# Changing an antibody Fv against the ribonuclease P protein component

The target is the ribonuclease P protein component from Planctomycetota.

Target sequence: MSHTFPKSHHLLSSEQFDRVFAARKSRGDNRLVVYTLPNGLGHPRLGLVVSRKVGNAVVRNRWKRLLREAFRLNQHDLPAADIICLPRPKHTPTLESLSESLQALTRRKR

Starting Fv, numbered sequentially along each chain: VH: QVQLVQSGAEVKKPGASVKVSCKAFGYTSTDNAIHWVRQAPGQGLEWVGWINLGGRRTNYAQKFQGRVTMTRDTSISTAYMELSRLRSDDTAVYYCARNDLPNPDKIIWGQGTMVTVSS VL: DIQMTQSPSSVSASVGDRVTIACRASESISFLLNWYQQRPGKAPQLLIYAADKLESGVPSRFSGSGSGTDFTLTINSLQPEDFATYYCQQLGSDSWTFGGGTKLEIK

Predicted structure:
Amino acid sequence: MSHTFPKSHHLLSSEQFDRVFAARKSRGDNRLVVYTLPNGLGHPRLGLVVSRKVGNAVVRNRWKRLLREAFRLNQHDLPAADIICLPRPKHTPTLESLSESLQALTRRKR
Amino acid sequence: QVQLVQSGAEVKKPGASVKVSCKAFGYTSTDNAIHWVRQAPGQGLEWVGWINLGGRRTNYAQKFQGRVTMTRDTSISTAYMELSRLRSDDTAVYYCARNDLPNPDKIIWGQGTMVTVSS
Amino acid sequence: DIQMTQSPSSVSASVGDRVTIACRASESISFLLNWYQQRPGKAPQLLIYAADKLESGVPSRFSGSGSGTDFTLTINSLQPEDFATYYCQQLGSDSWTFGGGTKLEIK
Repeated sequence: MSHTFPKSHHLLSSEQFDRVFAARKSRGDNRLVVYTLPNGLGHPRLGLVVSRKVGNAVVRNRWKRLLREAFRLNQHDLPAADIICLPRPKHTPTLESLSESLQALTRRKR
Repeated sequence: QVQLVQSGAEVKKPGASVKVSCKAFGYTSTDNAIHWVRQAPGQGLEWVGWINLGGRRTNYAQKFQGRVTMTRDTSISTAYMELSRLRSDDTAVYYCARNDLPNPDKIIWGQGTMVTVSS
Repeated sequence: DIQMTQSPSSVSASVGDRVTIACRASESISFLLNWYQQRPGKAPQLLIYAADKLESGVPSRFSGSGSGTDFTLTINSLQPEDFATYYCQQLGSDSWTFGGGTKLEIK
């Protein structure tokens, strides 16, 4: 498998998260809100913020697992940015739907 | 202290290629991109592109697509920019630059490399 | 690409004057804007990062403001050593762009 998710591709510290949130550059659809910020690394990094409003621990862990998998499989097409994903409560995630949202919401454009 | 030290000035003829180097001192992280920016005499700053430390991704400005190749040698912490089919309007100072990892909003610049293209 | 429009392209002012230079981005870049001073024959030097944060060693007469699309560099009480060209740079994208520059000339 050429699709790895090394520790260097994770947002780990509260300071890293705070910097991305402070930029206030977000987009959303019915599944996700996504914050992005160029990071100067030449590759993306993933952070997850899954609210208790999304569901219980089993539901939240499923969201995290699917988002990490969507990131891992699509990372070569994502911008070189820090990317924070926040799931919306009323959506039941699938790998395909999250991959679609992740790519659409992070695409630099227009 | 991170420092970017570039190779020396170059004089080239039209149609040739030039390869400029940028060596990083005081830092060996695999998690950074090296940007290249040029400035023709009396003109503004123009972004050329970036390469990440692993050499797996590049991003070139559209104007340079097809003429620029960025490479790197991680064993000596060095990035390279090669510009081919040189024209007189490629005469410029070429800078390498990168984000400061402790504060990625800041940019660290190399000293610049003058490339002169003349017959 | 995010376009950066910098104005004016040149300004002539006297020592002691207040000078204001503007940059406008074609889309929101939040606070992700740097200002540089470039003296003839030298590399650009960082003055302001993150729109309003002063780089170490830069005199307090320099200040930056703005967010989103509209940004300003202000020089209070202009000094002879401030004769230079000034550039803004957006970092809202990993494909950098620069303003066209403002040449500051001392009367």

All structures and binding effects described here are computed, and none has been measured.

## Trial 1: Heavy-chain L101Y

Heavy-chain L101Y, in CDR-H3, ranks about level with the starting design and is not kept. The leucine only grazes target L41, and the tyrosine finds no lasting contact, so little appears to be lost or gained.

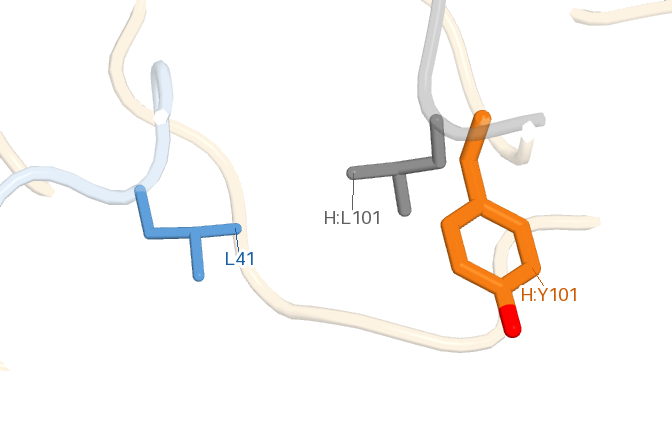
Heavy-chain L101Y near target L41, with the old side chain gray, the new one orange and target residues blue. The close-ups each come from a single predicted structure, whose polar contacts are dashed; only those that persist from model to model count as bonds in the text.

## Trial 2: Heavy-chain A33N

With heavy-chain A33N in CDR-H1, the modelled interaction gets weaker. The alanine makes a backbone-to-backbone hydrogen bond with G40 in a target loop. So close an approach may leave little room for asparagine, although the variant cannot be placed reliably enough to confirm this.

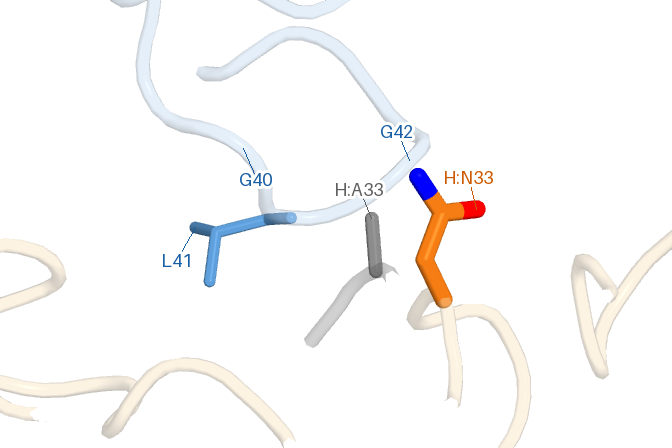
Heavy-chain A33N beside target G40, L41 and G42.

## Trial 3: Light-chain S28G and F31I

Together, light-chain S28G and F31I leave the ranking essentially unchanged, and neither is retained. CDR-L1 loses the serine's backbone hydrogen bond to target K25 and the phenylalanine's packing against target A22 and A23. The Fv shifts, trading several other contacts for hydrogen bonds from CDR-H1 to target H9, L41 and H43, which may offset the losses.

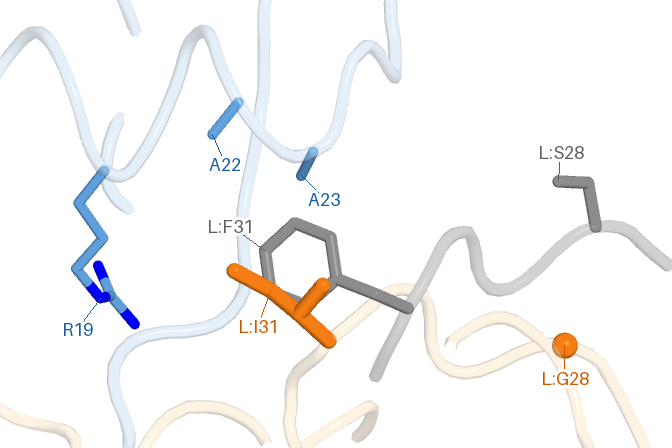
Light-chain S28G and F31I with target R19, A22 and A23.

## Trial 4: Heavy-chain D31N

Heavy-chain D31N is computed to be roughly neutral and is set aside. This CDR-H1 aspartate hydrogen-bonds to target H43, whereas asparagine reaches target S8 and holds H43 through its backbone. Nearby, heavy-chain A33 switches its backbone partner from target G40 to L41. The negative charge seems dispensable.

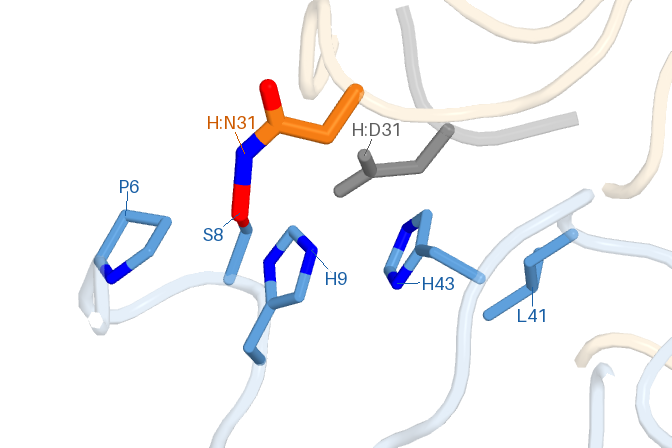
Heavy-chain D31N among target S8, H9 and H43.

## Trial 5: Light-chain G92V

Light-chain G92V, in CDR-L3, ranks worse than the starting design. The glycine makes only glancing contact with target K25 and P38. A β-branched side chain might suit this loop poorly, but there is no dependable model of the valine complex to show it.

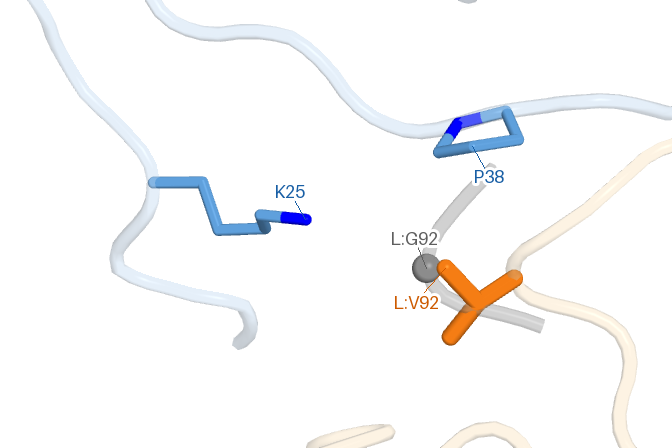
Light-chain G92V near target K25 and P38.

## Trial 6: Heavy-chain N32R

The CDR-H1 change heavy-chain N32R is computed to be unfavorable. The asparagine lies just within reach of target G40 and L41. Arginine's placement is uncertain, but a long, charged side chain may be hard to accommodate beside these uncharged residues.

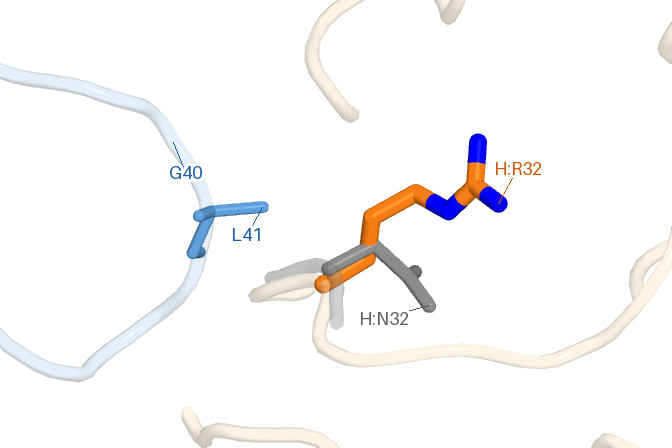
Heavy-chain N32R beside target G40 and L41.

## Trial 7: Heavy-chain N99D

Heavy-chain N99D weakens the modelled interaction. This CDR-H3 asparagine rests against target G40. Aspartate has nearly the same shape but carries a charge and cannot donate a side-chain hydrogen bond, a plausible drawback near backbone carbonyls. The variant's own contacts remain unresolved.

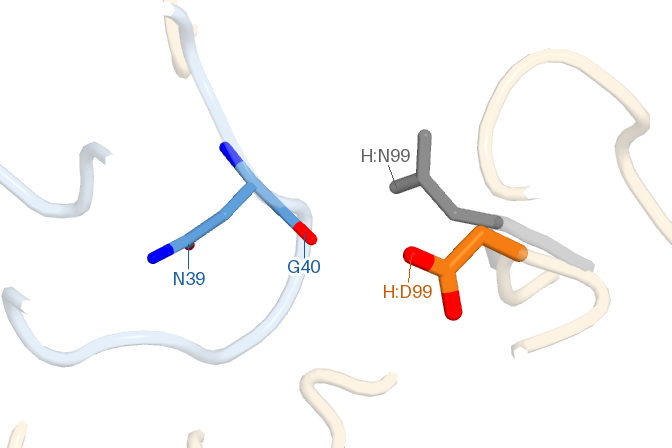
Heavy-chain N99D with target N39 and G40.

## Trial 8: Light-chain D94S

The design ranks worse with light-chain D94S in CDR-L3. The aspartate only brushes target P38 and A80, and the serine variant has no trustworthy bound structure. The contacts do not explain this result.

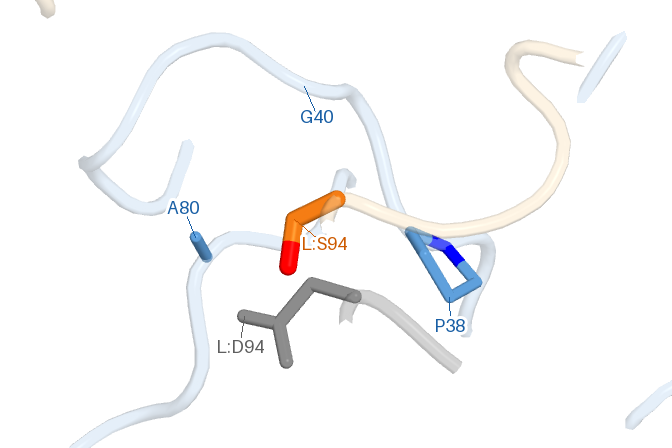
Light-chain D94S near target P38, G40 and A80.

## Trial 9: Light-chain I29R and L32F

Combining light-chain I29R and L32F in CDR-L1 is computed to be unfavorable. The isoleucine hardly meets target K25, while the leucine packs against L37 on a target strand. Arginine could be repelled by the lysine, or phenylalanine could crowd the leucine contact. With both changed and the geometry uncertain, neither can be singled out.

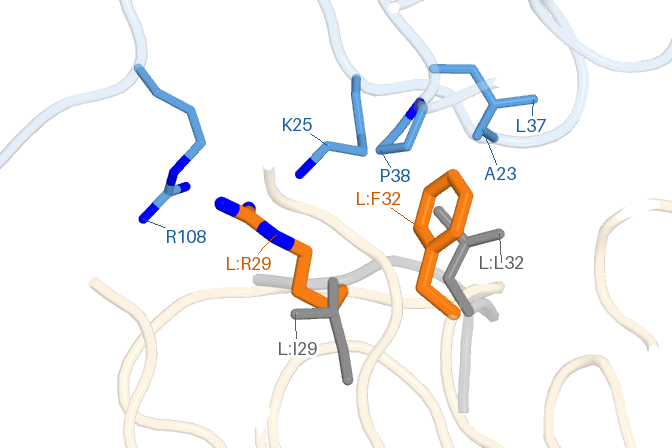
Light-chain I29R and L32F, overlaid on the earlier design's pose, with target K25, L37 and P38.

## Trial 10: Light-chain S93I

With light-chain S93I, the modelled interaction gets stronger, and this variant becomes the best design so far. Both side chains at this CDR-L3 position lie against target R108, but isoleucine offers more nonpolar surface to arginine's aliphatic stem.

Elsewhere, heavy-chain A33 moves its backbone bond from target G40 to L41 and packs there, while heavy-chain H35 bonds to the G40 backbone. Heavy-chain W50 loses contact with target A80, and light-chain I2 with target R108. Much the same rearrangement brings no gain in trial 4, suggesting that the isoleucine itself contributes.

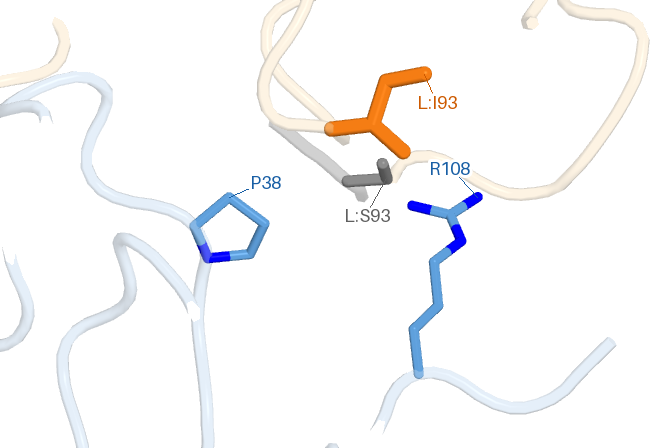
Light-chain S93I with target P38 and R108.

## Trial 11: Heavy-chain W50S and light-chain L32V

Adding heavy-chain W50S and light-chain L32V gives a variant that ranks far worse than the best design so far. The CDR-H2 tryptophan covers target G42, and the leucine contacts target L37 and P38. Shrinking both probably removes packing at two sites, though the new arrangement and each change's share are unknown.

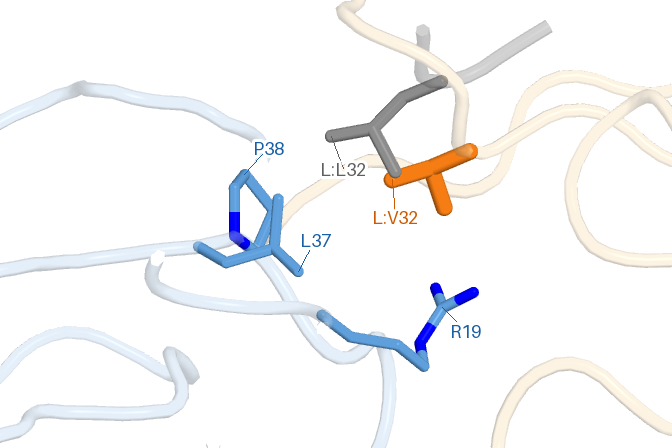
Light-chain L32V near target R19, L37 and P38.

## Trial 12: Heavy-chain P104D and light-chain E27R

The modelled interaction gets much weaker with heavy-chain P104D and light-chain E27R. Beforehand, the CDR-H3 proline sits against target R19 and N39, and the CDR-L1 glutamate forms a salt bridge with target R108. No reliable complex emerges afterward. Losing the proline ring may loosen the loop, and the charge reversal may turn attraction into repulsion.

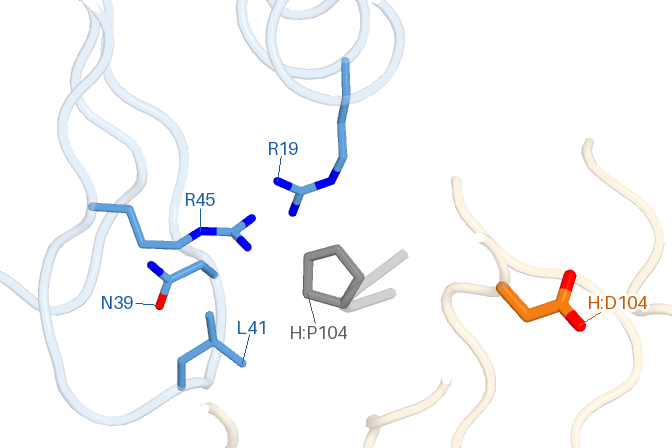
Heavy-chain P104D, overlaid on the earlier design's pose, with target R19, N39, L41 and R45.

## Trial 13: Heavy-chain R57N and light-chain G92T

Heavy-chain R57N paired with light-chain G92T is computed to be strongly unfavorable. The CDR-H2 arginine hydrogen-bonds to the backbone of target G42 and L78, while the glycine skims target P38 and R108. Asparagine may be too short to keep those bonds, and threonine is β-branched like the valine of trial 5. Either could matter, and the variant's structure is too uncertain to decide.

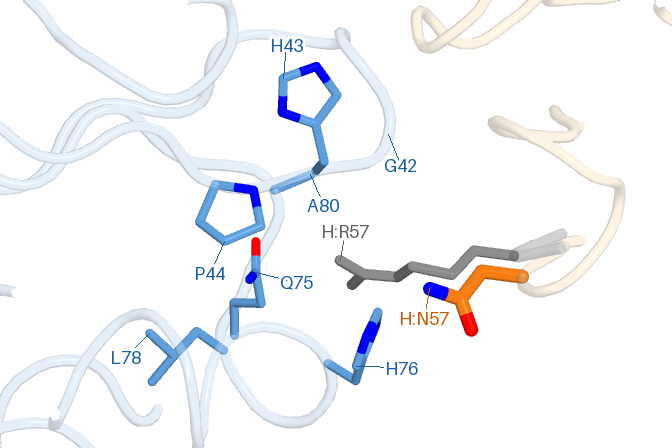
Heavy-chain R57N among target G42, H76, L78 and A80.

## Trial 14: Heavy-chain L101G

Heavy-chain L101G ranks better and is carried forward alongside light-chain S93I. The leucine's packing against target L41 gives way to a hydrogen bond from the glycine backbone to target R45. The backbone of neighboring heavy-chain P102 also gains a bond to target Q16. Since tyrosine makes little difference in trial 1, the benefit may come from glycine letting CDR-H3 bring its backbone closer.

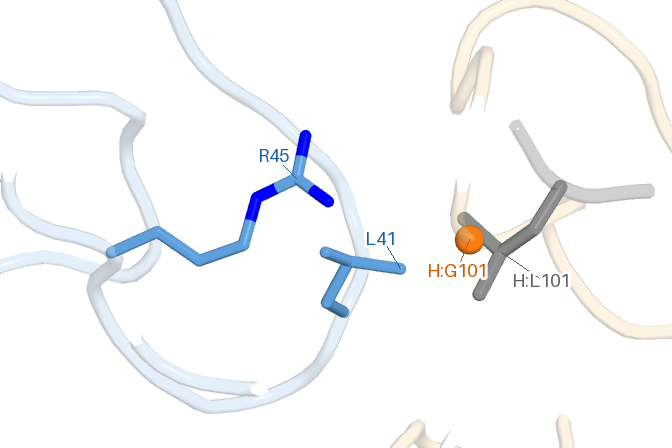
Heavy-chain L101G beside target L41 and R45.

## Trial 15: Light-chain S30V and G92W

Light-chain S30V and G92W are together computed to be favorable, and both are kept. Two marginal contacts become packing contacts: valine against A23 on a target helix, and tryptophan against target P38. Aromatic rings often pair well with proline, which could explain why tryptophan is accepted where the valine and threonine variants rank worse. Neither change is tried alone, so the gain belongs to the pair.

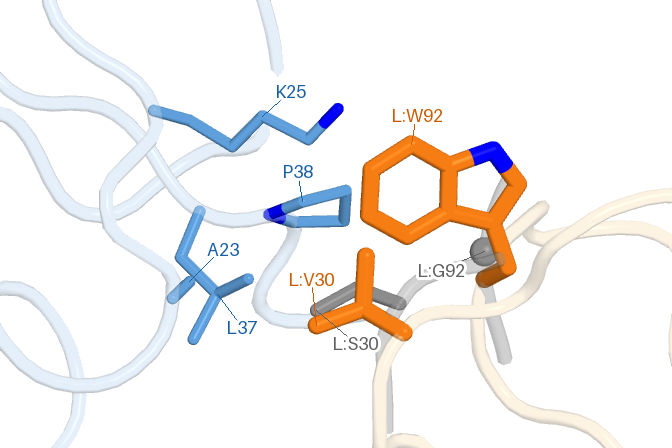
Light-chain S30V and G92W with target A23, K25, L37 and P38.

## The final design and what the target favors

The overall best design carries heavy-chain L101G and light-chain S30V, G92W and S93I. It ranks far better than the start, and its interface is predicted with confidence.

Final sequence: VH: QVQLVQSGAEVKKPGASVKVSCKAFGYTSTDNAIHWVRQAPGQGLEWVGWINLGGRRTNYAQKFQGRVTMTRDTSISTAYMELSRLRSDDTAVYYCARNDGPNPDKIIWGQGTMVTVSS VL: DIQMTQSPSSVSASVGDRVTIACRASESIVFLLNWYQQRPGKAPQLLIYAADKLESGVPSRFSGSGSGTDFTLTINSLQPEDFATYYCQQLWIDSWTFGGGTKLEIK

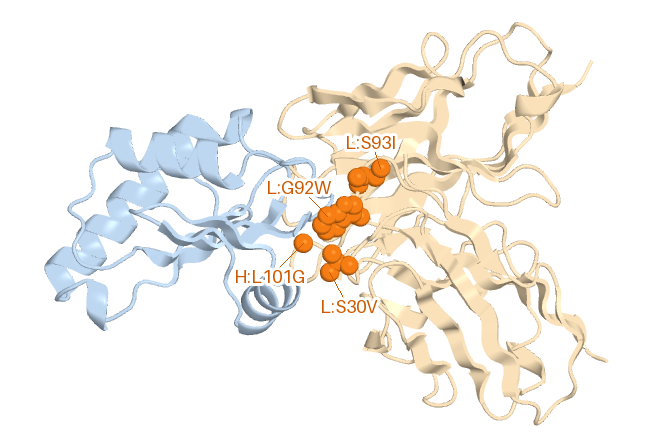
The final complex, with the target pale blue, the binder pale orange and side chains that differ from the start as orange spheres.

The predictions favor a close, largely polar fit to the target loop from N39 to H43. Heavy-chain N32, A33, N52 and N99 all hydrogen-bond to it, mostly to its backbone, and compact, uncharged side chains appear to suit it. Heavy-chain R57 supplies a long donor that reaches the backbone of target H76. Heavy-chain G101 and P102 offer their backbones to target R45 and Q16, while heavy-chain P104 and D105 meet target R19 with packing and a salt bridge.

On the light chain, the predictions favor nonpolar side chains: V30, F31, L32 and W92 cover target A22, A23, L37 and P38. Isoleucine is also preferred to serine at light-chain 93, although it has no steady target contact in the final model.

The computed rankings argue against asparagine at heavy-chain 33, arginine at heavy-chain 32, aspartate at heavy-chain 99, valine at light-chain 92 and serine at light-chain 94. They also favor keeping heavy-chain W50, R57 and P104 and light-chain E27, I29 and L32, with less certainty about each because those residues are changed only in pairs.